A binder for this site faces a mixed chemical problem: it must cover exposed phenylalanines while accommodating the acids, lysines and backbone groups around them. The target is a colicin D immunity protein domain-containing protein from Bacillales. Structures and binding outcomes here all come from computation, with no experiment behind them.

Target sequence: MDVNKYKKLMVDFLEEKMSADEFQTQYFKVFKGSDDIMGKPLFEILNGVFESADCYWHECLPGQETPFEISEQQLRKEINEALIKLNNLLNSR

Starting design, a 75-residue minibinder: HEVLRELRQGLREANRTLEENRGKSKEELERIYEEAKAKLEALFEKYKDSPEADKVKDRYFAHFDLHYKQVVADN

The binder's first helix meets the target near Phe68, while its third runs across the target's Phe31, Phe43 and Phe50. Each candidate makes substitutions in the incumbent, the best binder so far, and is compared with it.

What does D74N do to an aspartate in the binder's third helix that only grazes the target's Gly39 and Lys40?

Prediction: The score is essentially unchanged, and the starting design stays. Asn74 hydrogen-bonds to the backbone of target Met38, but binder Gln70 loses its bond to the backbone of target Asp36, perhaps an even trade.

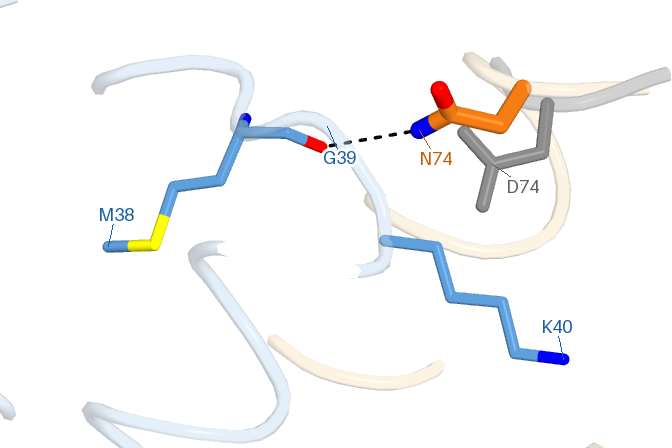
D74N is shown near target Met38, Gly39 and Lys40, with the old side chain gray, the new one orange and target residues blue. These views use one predicted model apiece and draw its polar contacts as dashes; the discussion ignores those that don't recur across predictions.

How do R22W and H67W fare, when loop residue Arg22 sits near the like charge of target Lys40 and His67 rests on target Phe43?

Prediction: The candidate is level with the incumbent and is set aside. Trp22 packs against Lys40, while Trp67 keeps Phe43 and hydrogen-bonds to target Asn47. Binder Glu19 now approaches target Glu44, and that repulsion may offset the gains.

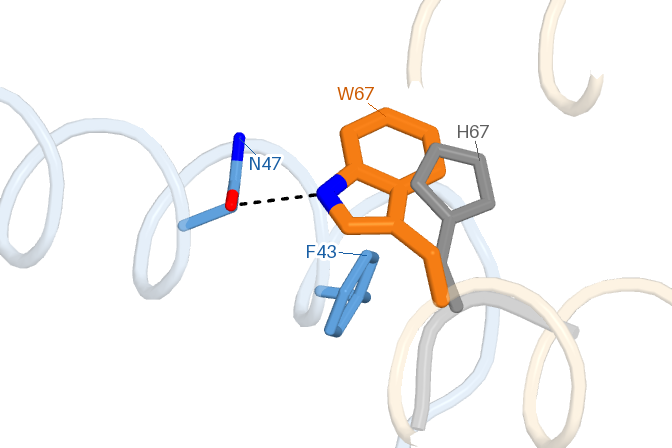
H67W is shown beside target Phe43 and Asn47.

What follows from H63S with Q70W? His63 touches target Phe31 and Phe50 and hydrogen-bonds to Asn47; Gln70 bonds to the backbone of target Asp36 and Met38 and lies against Ile37, Met38 and Phe43.

Prediction: The score hardly distinguishes them from the incumbent, which stays. Ser63 retains only Phe50, and Trp70 lies against target Lys40 and Phe43. The large ring's surface may compensate for the lost hydrogen bonds.

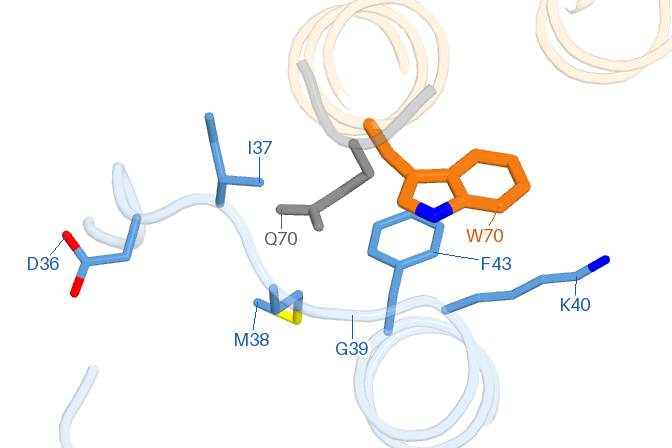
Q70W is shown with target Asp36 through Lys40 and Phe43.

What about R5Y with Y60L? In the first helix, Arg5 leans on target Phe68; in the third, Tyr60 contacts target Phe50 and hydrogen-bonds to Asp54.

Prediction: This candidate is far inferior by the score, and no reliable binding arrangement emerges. Leucine cannot supply tyrosine's hydrogen bond, a plausible cause, although Tyr5 could also be responsible.

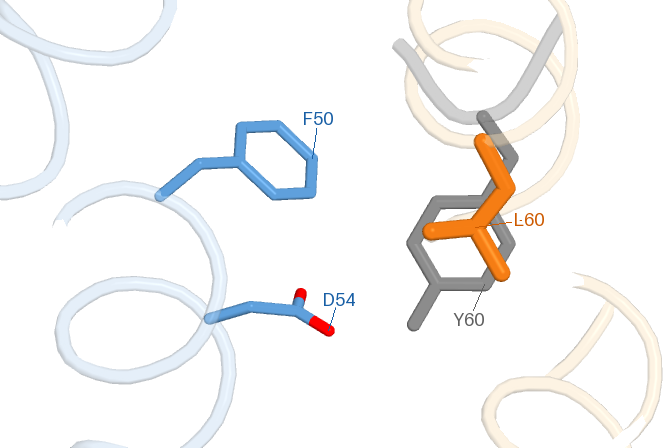
Y60L is shown beside target Phe50 and Asp54.

What happens with H67Y alone, at the histidine resting on target Phe43?

Prediction: Superior by the score, it becomes the incumbent. Tyr67 keeps the same partner, and binder Glu19 gains a salt bridge to target Lys40. The benefit may come from that charge pair or from a broader ring against the phenylalanine.

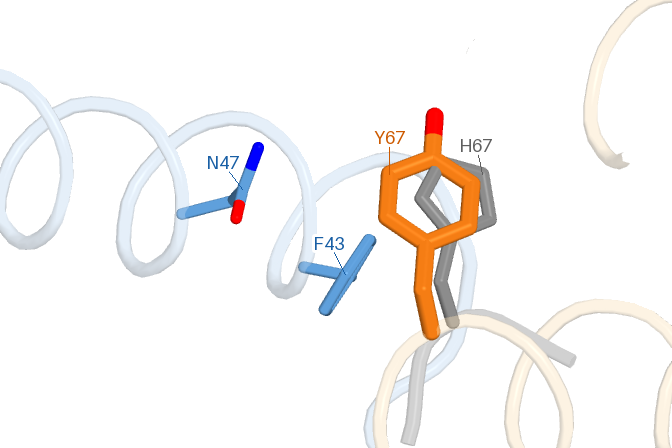
H67Y is shown with target Phe43 and Asn47.

How does H63V combine with Y67H? His63 contacts target Phe31, Phe50 and Asn47, while Tyr67 lies on Phe43.

Prediction: The pair is superior by the score and is carried forward. Val63 packs against target Phe31, Lys32 and Phe50, His67 keeps Phe43, and binder Arg12 regains a salt bridge to target Glu51. This design differs from the start only at position 63, suggesting that a compact side chain fits between the rings better than histidine, even without a bond to Asn47.

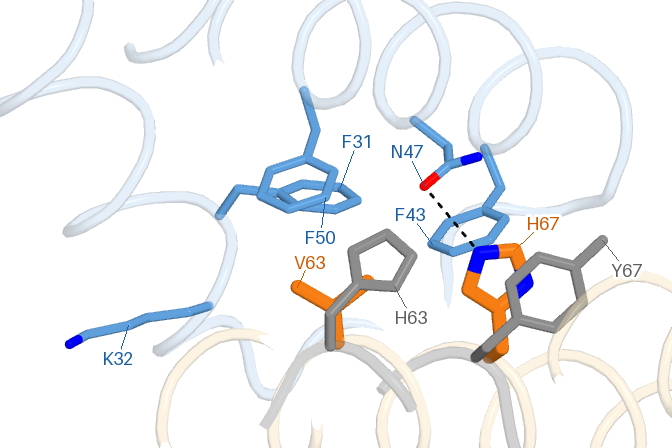
H63V and Y67H are shown among target Phe31, Lys32, Phe43, Asn47 and Phe50.

What is the effect of R5V, where arginine lies against target Phe68?

Prediction: The score barely moves, so Arg5 remains. Valine also reaches Phe68, which suggests that this contact depends more on hydrocarbon surface than on charge.

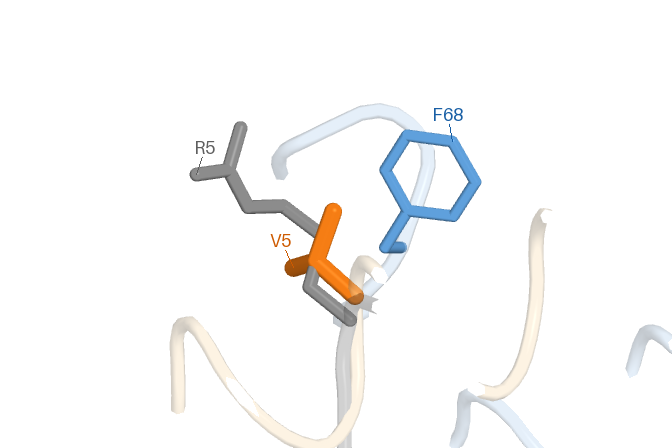
R5V is shown next to target Phe68.

And H1V with R5L? Terminal His1 touches target Trp57 and hydrogen-bonds to Glu69, while Arg5 meets target Phe68.

Prediction: By the score, the candidate is inferior. Both new side chains settle on Phe68, binder Gln9 loses contact with it, and His1's interactions disappear. Since valine is tolerated at position 5, losing histidine is a reasonable suspect, though leucine is not tested alone.

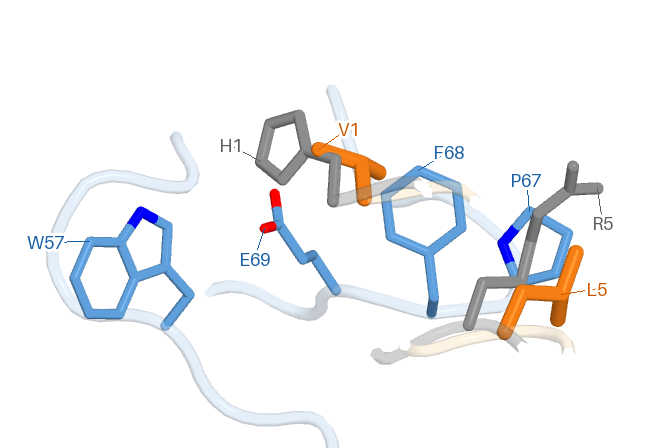
H1V and R5L are shown near target Trp57, Pro67, Phe68 and Glu69.

What does L66F do to the third-helix leucine that sits among target Phe31, Ser34 and Phe43?

Prediction: The result is inferior by the score. Phe66 keeps those partners and adds target Met38, so a flat, rigid ring may simply match the space less well than a branched chain.

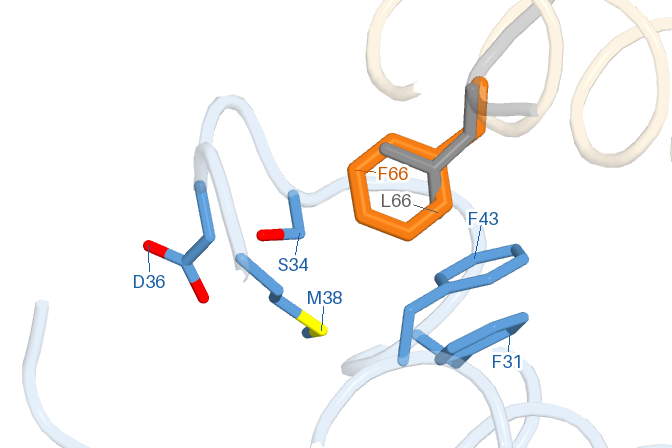
L66F is shown amid target Phe31, Ser34, Asp36, Met38 and Phe43.

What comes of R12E with K69F? Arg12 forms a salt bridge with target Glu51 and touches Phe68; Lys69 pairs with target Asp35 and touches Ile37.

Prediction: Together they are far inferior by the score, leaving no dependable model of the complex. Both salt bridges become impossible, and Glu12 would face another acid. Lost charge complementarity is the likely cause, but neither substitution can be singled out.

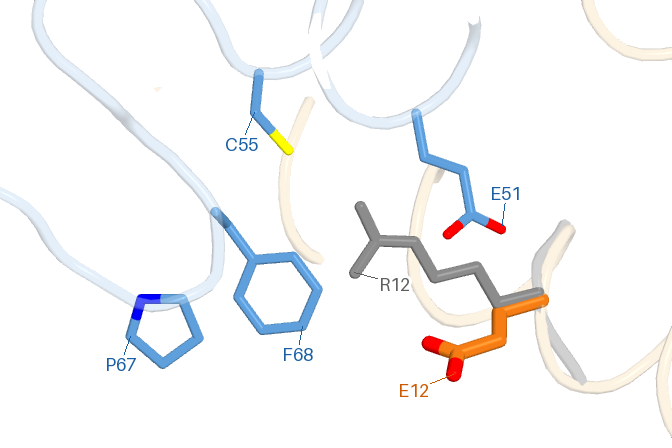
R12E is overlaid on the earlier design's pose, near target Glu51, Cys55, Pro67 and Phe68.

How does L66M fare in leucine's place against target Phe31, Ser34 and Phe43?

Prediction: Methionine is inferior by the score, despite reaching the same residues. The contacts alone do not explain this; an unbranched, flexible chain may fill the space less snugly.

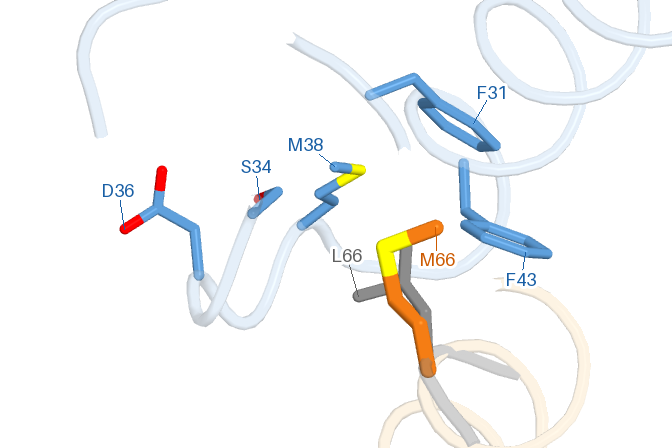
L66M is shown with target Phe31, Ser34, Asp36, Met38 and Phe43.

What if L66F comes with H67F, replacing the leucine against target Phe31, Ser34 and Phe43 and the neighboring histidine on Phe43?

Prediction: The incumbent stays, as this pair is inferior by the score. Phe66 extends to target Asp36 and Met38, Phe67 keeps Phe43, and binder Arg12 stops packing against target Glu51. The second ring apparently fails to make up for the drawback of Phe66.

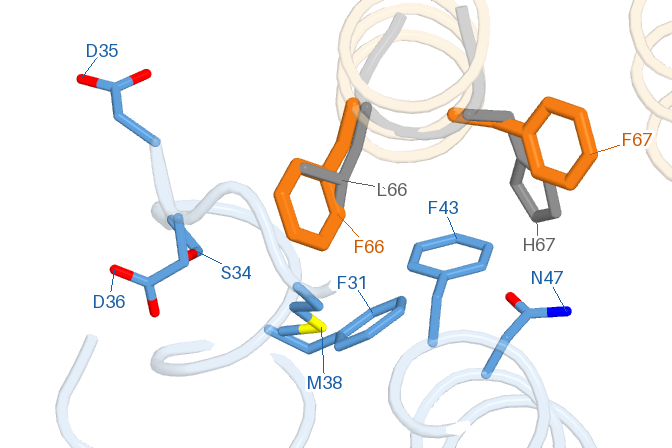
L66F and H67F are shown near target Phe31, Ser34, Met38, Phe43 and Asn47.

What does L66A change, given leucine's contacts with target Phe31, Ser34 and Phe43?

Prediction: Alanine is far inferior by the score. It makes no lasting contact with the target, and binder Lys69 also slips off target Ile37. A methyl group probably leaves empty the hydrophobic space that leucine fills.

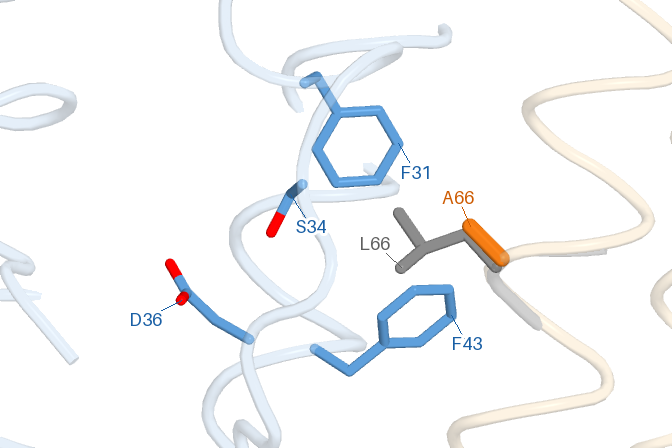
L66A is shown with target Phe31, Ser34, Asp36 and Phe43.

How do V63N and Y68F perform? Val63 touches target Phe31, Lys32 and Phe50, whereas the binder's Tyr68 has no consistent partner on the target.

Prediction: This candidate is superior by the score, and both substitutions are kept. Asn63 holds Phe31 and Phe50 and restores the hydrogen bond to target Asn47, although binder Arg12 loses its salt bridge to target Glu51. Asparagine may combine compactness with useful polarity. The binder's Phe68 stays clear of the target, but could contribute indirectly.

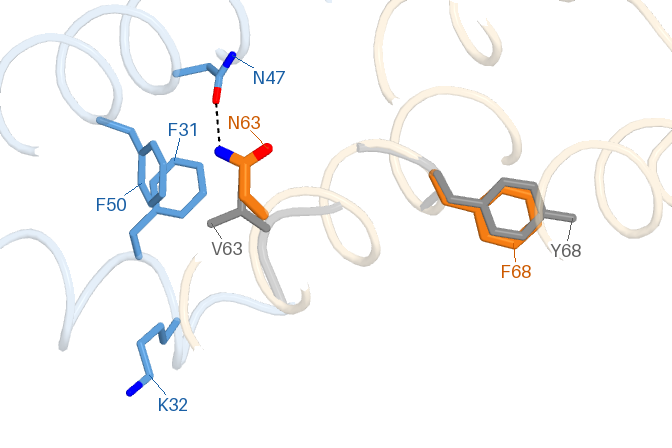
V63N and Y68F are shown with target Phe31, Lys32, Asn47 and Phe50.

What does R8K do in the first helix? Arg8 forms a salt bridge with target Asp54, bonds to the backbone of Asp54 and Phe68, and packs against Cys55 and Phe68.

Prediction: Lysine is superior by the score and joins the incumbent. It preserves everything except the backbone bond to Phe68, while binder Arg12 gains one to target Pro67. The slimmer cation may let this helix settle more favorably.

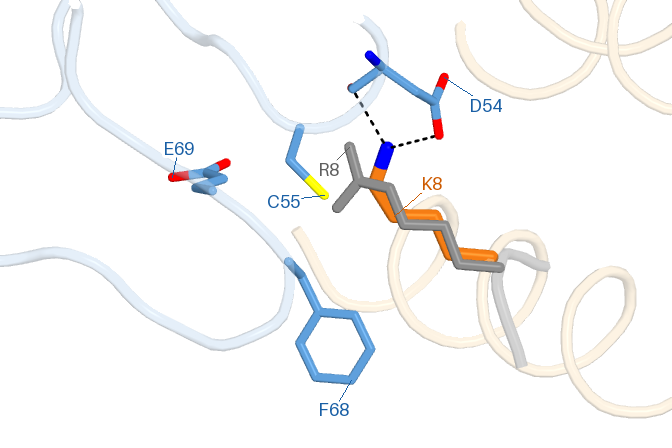
R8K is shown among target Asp54, Cys55, Phe68 and Glu69.

What happens with A62T, where a third-helix alanine touches target Lys32?

Prediction: The score marks threonine as inferior. It still touches Lys32, but binder Arg59 loses target Lys32 and Phe50, and binder Leu66 loses target Ser34. The added bulk may nudge the helix out of position.

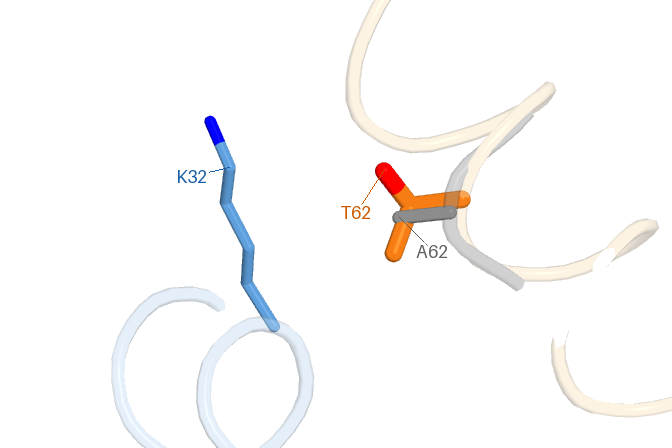
A62T is shown beside target Lys32.

The best design overall carries R8K, H63N and Y68F. It is far superior to the start by the score, with a confidently predicted interface.

Final sequence: HEVLRELKQGLREANRTLEENRGKSKEELERIYEEAKAKLEALFEKYKDSPEADKVKDRYFANFDLHFKQVVADN

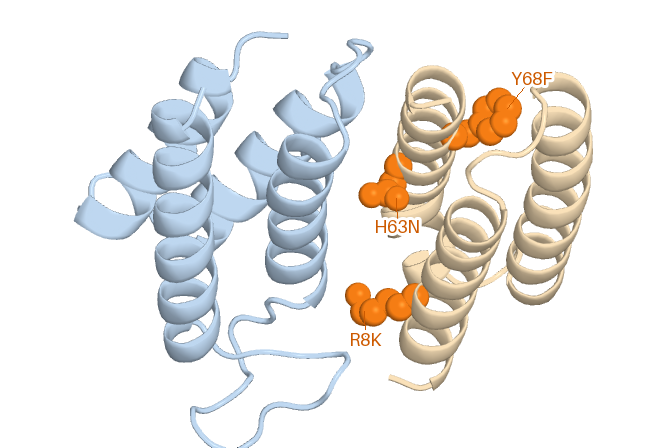
The final complex shows the target in pale blue and the binder in pale orange, with side chains that differ from the start as orange spheres.

What does this target want from a binder? The predictions favor leucine at binder position 66 against target Phe31 and Phe43, a compact residue at 63, preferably asparagine reaching target Asn47, and alanine over threonine at 62. Around target Asp54, they favor lysine at 8, with binder Arg59 and Tyr60 supplying another salt bridge and a hydrogen bond. Binder Lys69 and Gln70 meet the backbone of the target loop from Asp35 to Met38, while positions 5 and 67 tolerate some variety.

The predictions discourage shrinking Leu66 or replacing it with phenylalanine or methionine. They also counsel care with the binder's His1, Arg12, Tyr60 and Lys69, though that evidence comes only from paired substitutions. Extra contacts alone do not ensure better predicted binding: side-chain shape and suitable polar partners appear to matter more.